# Fitting an antibody to an ImmA/IrrE family metallo-endopeptidase

A tryptophan, with its broad indole ring, stands out on one helix of our target, an ImmA/IrrE family metallo-endopeptidase from Lactobacillaceae. Our binder is an antibody Fv. Every structure and binding change here is a computational prediction, not an observation.

Target: MIDDLLDTIRNIAWDLGIGWEVAQLHPEQSPLVDTGRRLIILNSNWPNKREMPFQAAHELAHVINGDVGTYYYTRERTDSRIEGSANRQALKILVPLYFQSIDRENANVQQFMVDLSIPSWLEPKAEETIGAFYCRLCKTSGGDVDD

Starting design: VH: EVQLVQSGAEVKKPGASVKVSCKASGYNLTFNLMYWVRQAPGQGLEWIGEILPLIEVMNFNEKFKSRATLTVDTSTSTAYLELSSLRSEDTAVYYCARRQPSNYWGQGTLVTVSS VL: DIQMTQSPSSLSASVGDRVTITCKASQNILYRLAWFQQKPGKAPKGLIYSADNLFSGVPSRFSGSGSGTDFTLTISSLQPEDFATYYCQQFGNGARTFGQGTKVEIK

Predicted starting complex, target first:
Amino acid sequence: MIDDLLDTIRNIAWDLGIGWEVAQLHPEQSPLVDTGRRLIILNSNWPNKREMPFQAAHELAHVINGDVGTYYYTRERTDSRIEGSANRQALKILVPLYFQSIDRENANVQQFMVDLSIPSWLEPKAEETIGAFYCRLCKTSGGDVDD
Amino acid sequence: EVQLVQSGAEVKKPGASVKVSCKASGYNLTFNLMYWVRQAPGQGLEWIGEILPLIEVMNFNEKFKSRATLTVDTSTSTAYLELSSLRSEDTAVYYCARRQPSNYWGQGTLVTVSS
Amino acid sequence: DIQMTQSPSSLSASVGDRVTITCKASQNILYRLAWFQQKPGKAPKGLIYSADNLFSGVPSRFSGSGSGTDFTLTISSLQPEDFATYYCQQFGNGARTFGQGTKVEIK
């Protein structure tokens, strides 16, 4: 799951003309994105491998969103509009990838948060994004259902 | 097995529109960027644009931006290119393609624009 | 738009020859370049992505090199099935522009 998610996010980055480098950095060094060079740098020595797909999706989101500068990943709560948008976009990437083979009645927000080590303060946004994902599937399924 | 199967050849008059379909099988269109390329007779390849359905990202060659529309219907696994205000120089074979993780191309759709 | 200039526009070679095709970008595109092969009447086929990575199923006689503005496709020992037109494509910024193509013909 983790490696498959990382591969998918990398392929999206490459297709969008966004660079993807994996470096052996200090275990505490956050991954980063240089939006000027359109380059994501991940840390192969990051101790929590479950967190890496969200880190990558977050950094990719900065480039997709047109943000300007160098951004380091953080788990810390923020009121920043730029970081908030990156977190929301990262969830929009990961939620469909994680839940595509899970029926709505079996969807578990807490399991998603644990499996990918999503910062706990993002749970309301994760719930909203998961809800929107399943609502979109309902429309796509052609609407035989009277709800 | 991944396949990209395009709609059949079209003959159009100047000023008309054409809509080329590209049906994908063997993978999920939602998670993979689809791009469109054309090739006029005896000429090279020309990129038209691309769409990533997952996050609704689209990029266009400025030459086509005002006339081209890219859409995807995920329920039928079909991508569409619509090109309006056709001219004779739009006569070409139109391709859909996926670059990654493995490279696949549709068979091409010949669009002929003549009076 | 980033302009892509291929050299040569055509060449003649014999089976077993080493063939080199170059592609020059008008701006720095780092490694964001792909190579394609096209035979008459057929769709293009991907050879190389990100300057030097082979697509799955592509023979090892094909290799890519370069970064920045100058890129090279090399066929180490030309085979009969390699007679085709070759295109580079940049995807570093703006439109995803192709080179004009290089036609490789049998001598």
């Amino acid at each position: 799951m983790i490696d498959d998610l990382l591969d998918t996010i990398r392929n999206i980055a490459w297709d969008l003309g966004i660079g993807w480098e994996v470096a052996q950095l200090h275990p505490e060094q956050s991954p980063l994105v240089d939006t000027g060079r359109r380059l994501i740098i991940l840390n192969s020595n990051w101790p929590n491998k479950r967190e890496m797909p969200f880190q990558a999706a977050h950094e990719l989101a900065h480039v997709i969103n047109g943000d300007v500068g160098t951004y380091y990943y953080t788990r810390e709560r923020t009121d920043s509009r730029i970081e908030g948008s990156a977190n929301r976009q990262a969830l929009k990437i990961l939620v469909p990838l994680y839940f595509q083979s899970i029926d709505r009645e079996n969807a578990n927000v807490q399991q998603f948060m644990v499996d990918l080590s999503i910062p706990s303060w993002l749970e309301p946004k994760a719930e909203e994004t998961i809800g929107a994902f399943y609502c979109r599937l309902c429309k796509t399924s052609g609407g035989d259902v009277d709800d | 097995e991944v396949q990209l199967v395009q709609s059949g050849a079209e003959v159009k008059k100047p000023g008309a529109s054409v809509k080329v379909s590209c049906k994908a099988s063997g993978y999920n269109l939602t998670f993979n960027l689809m791009y469109w390329v054309r090739q006029a007779p005896g000429q090279g390849l020309e990129w038209i644009g691309e769409i990533l359905p997952l996050i609704e990202v689209m990029n266009f060659n400025e030459k086509f931006k005002s006339r081209a529309t890219l859409t995807v219907d995920t329920s039928t696994s079909t991508a569409y290119l619509e090109l309006s205000s056709l001219r004779s120089e739009d006569t070409a074979v139109y391709y859909c393609a996926r670059r990654q993780p493995s490279n696949y191309w549709g068979q091409g759709t010949l669009v002929t624009v003549s009076s | 738009d980033i302009q892509m200039t291929q050299s040569p526009s055509s060449l003649s070679a014999s089976v077993g020859d080493r063939v080199t095709i170059t592609c020059k970008a008008s701006q720095n595109i780092l490694y964001r370049l792909a190579w394609f092969q096209q035979k008459p009447g057929k769709a293009p086929k991907g050879l190389i992505y990100s300057a030097d990575n082979l697509f799955s199923g592509v023979p090892s006689r094909f290799s890519g090199s370069g970064s920045g503005t100058d890129f090279t496709l090399t066929i180490s020992s030309l085979q009969p099935e390699d007679f085709a037109t070759y295109y580079c494509q940049q995807f570093g910024n703006g439109a995803r522009t192709f080179g004009q193509g290089t036609k490789v013909e049998i001598k």

Numbering is sequential along each chain. Binder residues carry VH or VL; the others are the target's. Each round changes the template, the best design so far.

## Round 1

Problem: How does VH I55D with VL G92Q fare against the template?

Solution: Far worse, by prediction. VH Ile55 packs against Ile64, Gln89 and Lys92, while VL Gly92 grazes Gly17 and Arg38. The variant cannot be placed reliably, but burying a carboxylate beside Ile64 is plausibly costly.

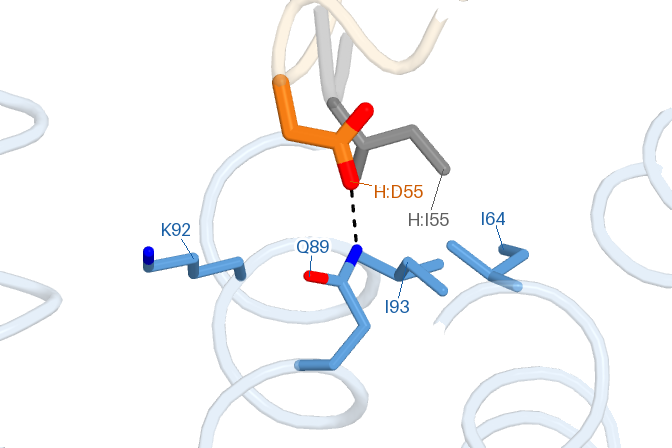
VH I55D near Ile64, Gln89, Lys92 and Ile93, with the old side chain gray, the new orange and target residues blue. Dashes in these pictures mark polar contacts in a single prediction; the text follows the consensus of the predictions, so the two can differ.

## Round 2

Problem: Which way does predicted affinity move with VH L33Y and VL Y31V?

Solution: Downward. VH Tyr33 keeps leucine's contacts with Asp15 and Leu16, but VL Val31 loses tyrosine's hydrogen bond to the Trp20 backbone, having no hydroxyl. VL Arg96 also releases the Leu16 backbone. A new bond from VH Tyr35 to the Asp15 backbone apparently cannot compensate.

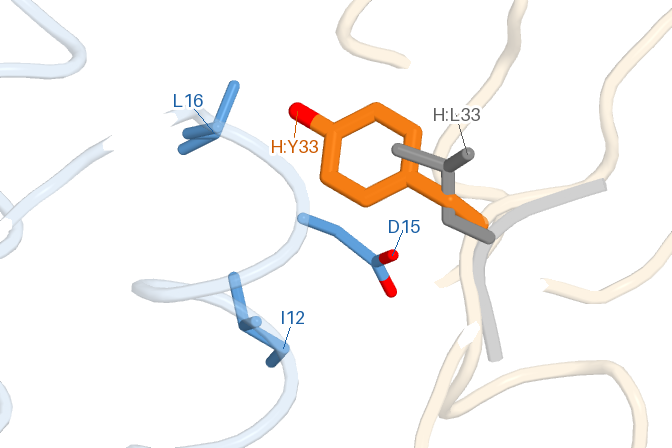
VH L33Y near Ile12, Asp15 and Leu16.

## Round 3

Problem: Were the binder to carry VH R99F and VL G92P, how would it fare?

Solution: Likely worse than the template. VH Arg99 forms a salt bridge with Asp15, which uncharged phenylalanine only brushes, a probable cost. VL Pro92 makes no lasting contact, and VL Arg96 shifts its backbone bond from Leu16 to Asp15.

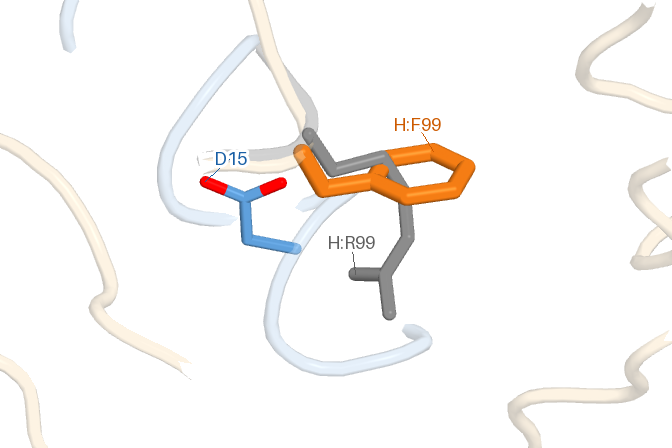
VH R99F beside Asp15.

## Round 4

Problem: Does VH L54W with VL Y49F enhance, reduce or preserve affinity?

Solution: It sharply reduces predicted affinity. VH Leu54 rests on Ile93 and Pro96. Tryptophan reaches Ile12, Pro96 and Leu97 and hydrogen-bonds with Lys92 and Arg136, while neighbouring VH Phe31 trades Leu97 for Phe133. VL Phe49 keeps tyrosine's contact with Trp14. These contacts do not explain the drop.

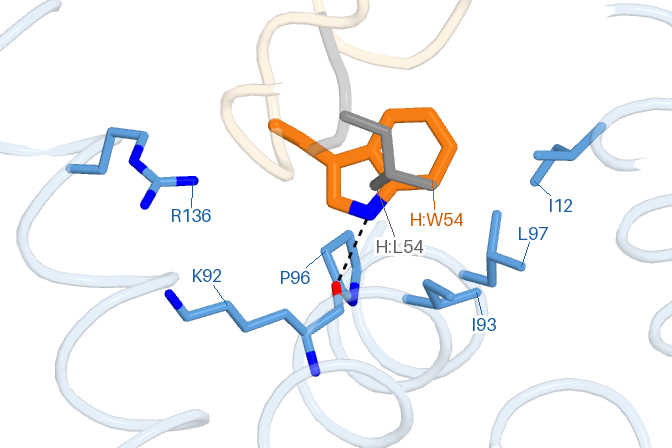
VH L54W among Ile12, Lys92, Ile93, Pro96, Leu97 and Arg136.

## Round 5

Problem: How does VH L33G with VH L54G fare?

Solution: Far worse in the model, with no dependable pose. Glycine removes the side chains covering Asp15 and Leu16 on one helix and Ile93 and Pro96 on another, probably leaving gaps and loosening both loops.

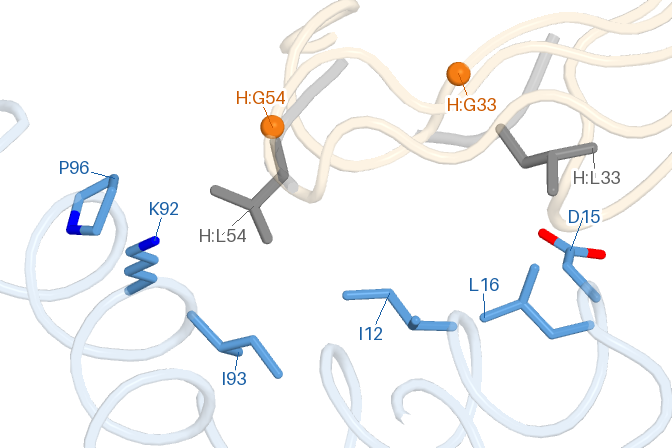
VH L33G and VH L54G, laid onto the template's pose, near Asp15, Leu16, Ile93 and Pro96.

## Round 6

Problem: Where does computed affinity go with VH F31Y and VH Q100G?

Solution: Steeply downward, and the pose is uncertain. VH Phe31 lies against Pro96, Leu97 and Gln100, and VH Gln100 against Asn11, Trp14 and Asp15. A hydroxyl may not suit the first patch, and glycine cannot cover the second.

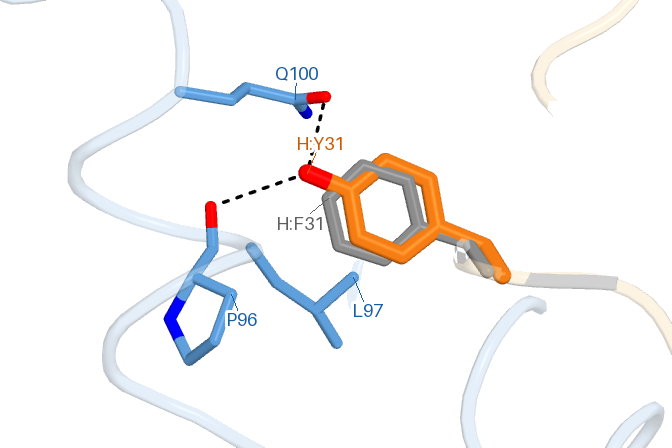
VH F31Y beside Pro96, Leu97 and Gln100.

## Round 7

Problem: Suppose we make VH L33I and VH L52I. How would the binder do?

Solution: Likely far worse, with no trustworthy pose. In the template, VH Leu33 meets Asp15 and Leu16, and VH Leu52 meets Ile12. Isoleucine is similarly hydrophobic but branches nearer the backbone, so shape may matter at one or both positions.

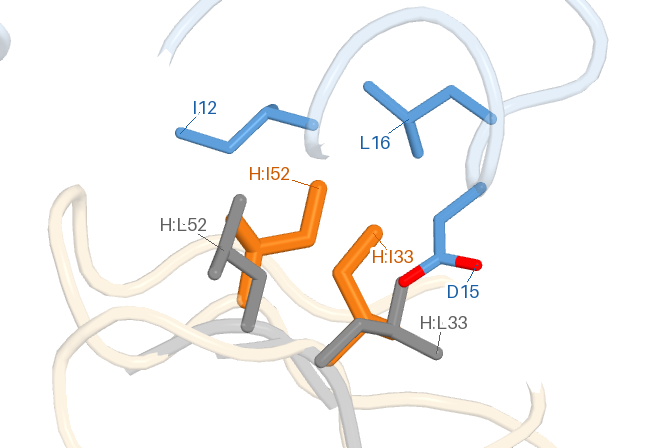
VH L33I and VH L52I near Ile12, Asp15 and Leu16.

## Round 8

Problem: How would you categorise VH F31Y with VH L54A?

Solution: Strongly affinity-reducing, by prediction. Both original side chains touch Pro96, and alanine probably covers less of it than leucine. With no settled pose and F31Y again paired, we cannot divide the blame.

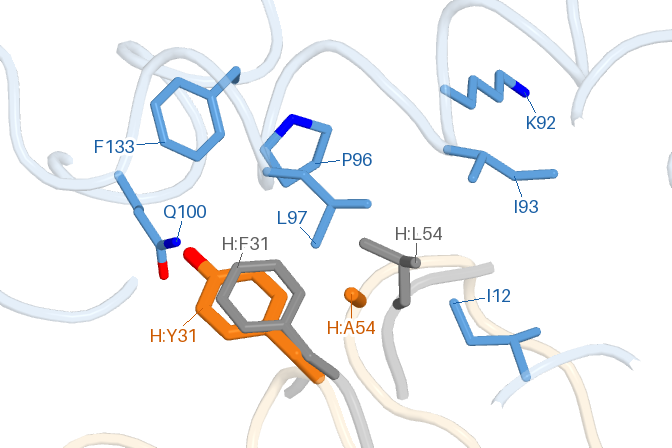
VH F31Y and VH L54A near Ile93, Pro96, Leu97 and Gln100.

## Round 9

Problem: How does VH L54M with VH I55Q compare with the template?

Solution: It is predicted to fare far worse, and its placement is unclear. Flexible methionine and polar glutamine may fit the hydrophobic surface of Ile64, Ile93 and Pro96 less snugly than the branched originals.

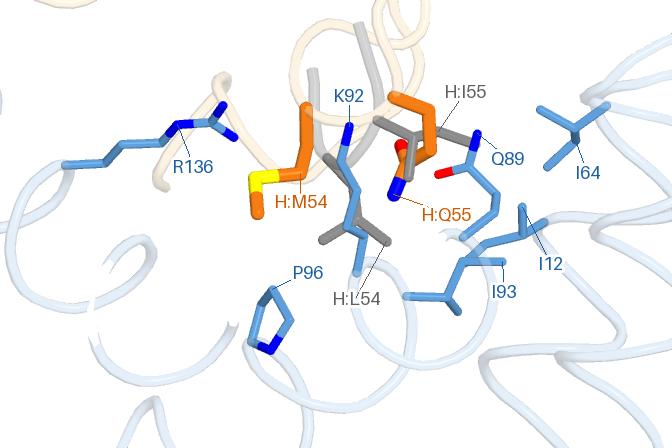
VH L54M and VH I55Q near Ile64, Gln89, Lys92, Ile93 and Pro96.

## Round 10

Problem: Which direction does predicted affinity take with VH I55V and VL S50I?

Solution: Upward. VH Val55, still branched and nonpolar, keeps Ile64 and Gln89 and exchanges Lys92 for Ile93. VL Ile50 packs against Trp14, which serine only skims, and VH Glu56 gains a salt bridge with Arg136. Better hydrophobic fit is a reasonable inference. Both changes enter the template.

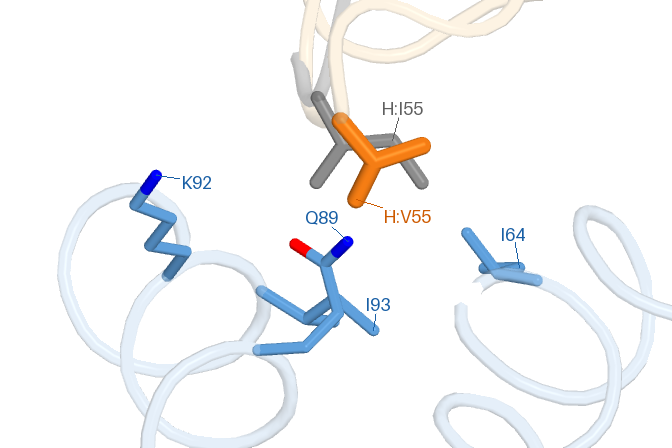
VH I55V among Ile64, Gln89, Lys92 and Ile93.

## Round 11

Problem: With VH L54K and VH N59D, how would the binder fare?

Solution: Likely far worse, and no firm pose emerges. Lysine brings charge to leucine's hydrophobic seat near Pro96, and aspartate adds another where VH Asn59 grazes Leu16. Either could be costly to bury.

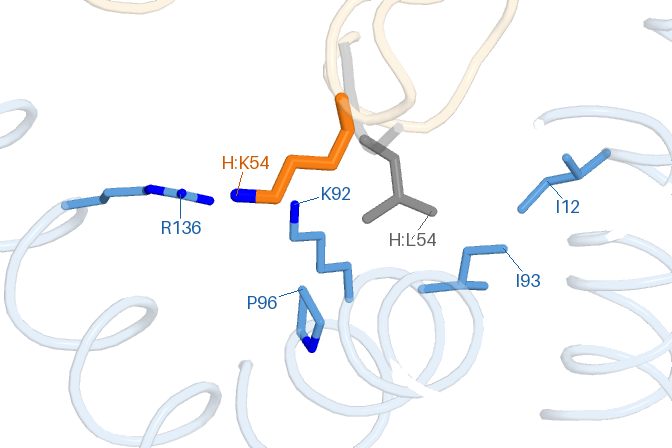
VH L54K near Ile12, Lys92, Ile93, Pro96 and Arg136.

## Round 12

Problem: Is VH P101L with VL I50S affinity-enhancing, reducing or neutral?

Solution: Affinity-reducing, in the model. VH Leu101 reaches Trp14, whereas proline just brushes Asn11, but restoring VL Ser50 gives up packing on that same ring. VH Leu33 also loses Leu16, while VL Arg32 gains packing on Arg38. Perhaps Trp14 is better covered from VL, or proline usefully stiffens its loop.

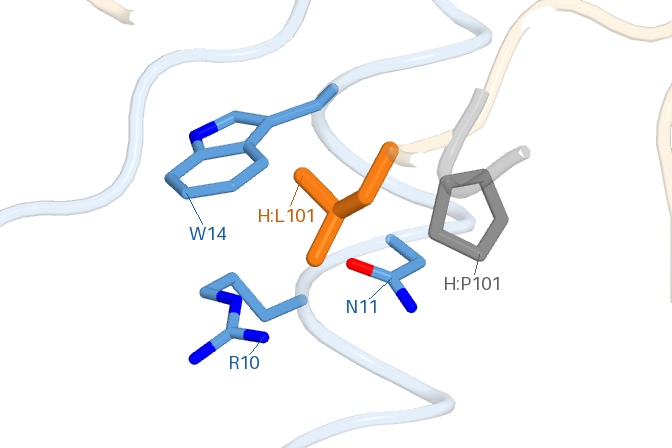
VH P101L near Arg10, Asn11 and Trp14.

## Round 13

Problem: Briefly, how does VH L52Y with VL F55Y fare?

Solution: Better, by prediction. VH Leu52 touches Leu16 in this template; tyrosine's larger ring spans Ile12, Asp15 and Leu16. VH Val57 gains Leu16 and Ile64, though VH Leu33 loses Leu16, and VH Val55 replaces packing on Gln89 with a bond from its own backbone. Neither residue at VL 55 makes steady contact, suggesting, without proving, that VH Tyr52 matters more. Both changes carry forward.

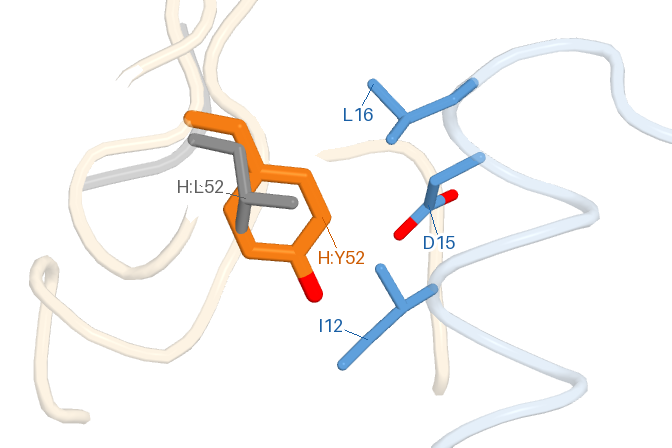
VH L52Y beside Ile12, Asp15 and Leu16.

## Round 14

Problem: Which way do VL R32F and VL G92Y move computed affinity?

Solution: Upward. VL Arg32 hydrogen-bonds to the backbones of Gly17, Arg37 and Arg38. Phenylalanine forfeits those bonds but extends its packing from Gly17 and Gly19 to Trp14 and Ile18; glycines let a flat ring approach closely. VL Tyr92, replacing a marginal glycine, bonds to the Arg37 backbone and holds Arg38 by packing and through its own backbone. VL Asn93 also meets Arg38. The rings seem to complement each other, although VL Arg96 now sits near the like-charged Arg38 and VH Tyr52 loses Asp15. Both join the template.

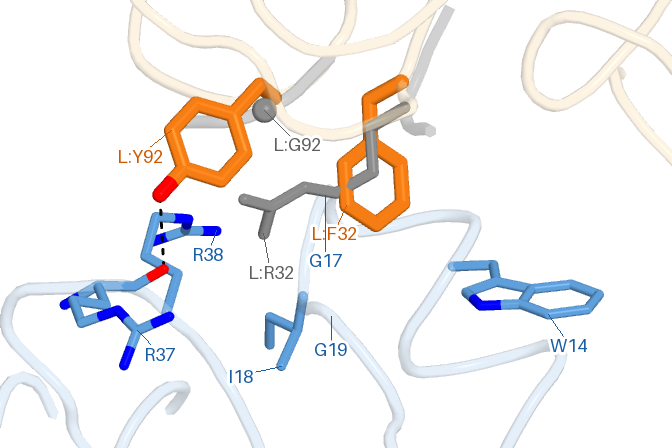
VL R32F and VL G92Y near Trp14, Gly17, Ile18, Gly19, Arg37 and Arg38.

## Round 15

Problem: Were we to add VH V55A and VL F32Y, what would follow?

Solution: Likely far worse binding. VH Ala55 keeps the backbone bond to Gln89 but loses Ile64 and Ile93. VL Tyr32 retains phenylalanine's packing and adds bonds to the Ile18 and Gly19 backbones. Elsewhere, VH Glu56 gains a salt bridge with Lys92, while VH Tyr52 loses Leu16 and VL Tyr31 loses Trp14. Lost hydrophobic packing may outweigh the polar gains.

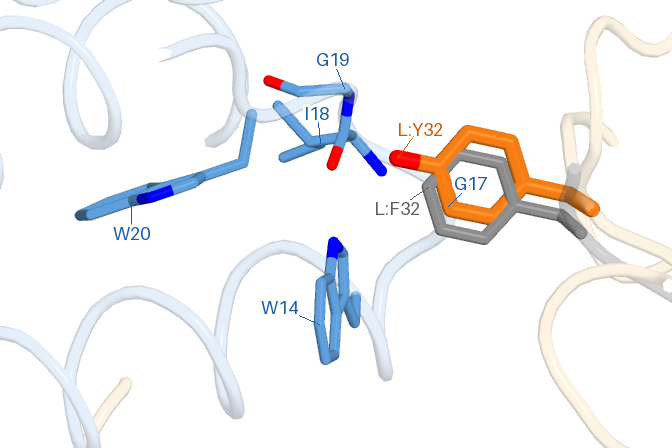
VL F32Y near Trp14, Gly17, Ile18, Gly19 and Trp20.

## What the target wants

The best design comes from round 14 and carries VH L52Y and I55V with VL R32F, S50I, F55Y and G92Y. It is predicted to bind far better than the start, in a confidently modelled pose.

Final design: VH: EVQLVQSGAEVKKPGASVKVSCKASGYNLTFNLMYWVRQAPGQGLEWIGEIYPLVEVMNFNEKFKSRATLTVDTSTSTAYLELSSLRSEDTAVYYCARRQPSNYWGQGTLVTVSS VL: DIQMTQSPSSLSASVGDRVTITCKASQNILYFLAWFQQKPGKAPKGLIYIADNLYSGVPSRFSGSGSGTDFTLTISSLQPEDFATYYCQQFYNGARTFGQGTKVEIK

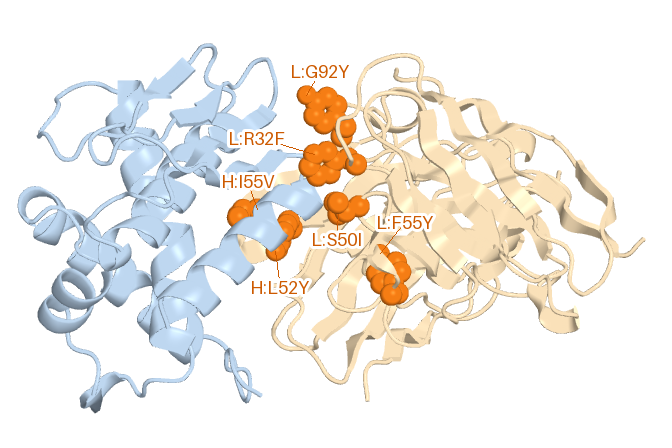
The final complex, with the target pale blue, the binder pale orange and side chains that differ from the start as orange spheres.

Since changes come in pairs, individual preferences remain inferences. The predictions favor hydrophobic cover around Trp14, from VL Tyr31, Phe32 and Ile50, and aromatic rings at VH 52 over Ile12 and Leu16 and at VL 92 against Arg38. They favor VH Phe31 and Leu54 on Pro96, and a compact, branched VH Val55 against Ile64 and Ile93.

Around Asp15, they favor keeping VH Leu33, the positive VH Arg99 and the hydrogen-bonding VH Gln100. VL Tyr31, Tyr92 and Arg96 supply bonds to the target's backbone.

They disfavor charged, polar or very small side chains at VH 54 and 55, and every tested variant replacing VH Leu33 or Leu54 does worse. Extra bulk or hydrogen bonds alone do not ensure better predicted binding.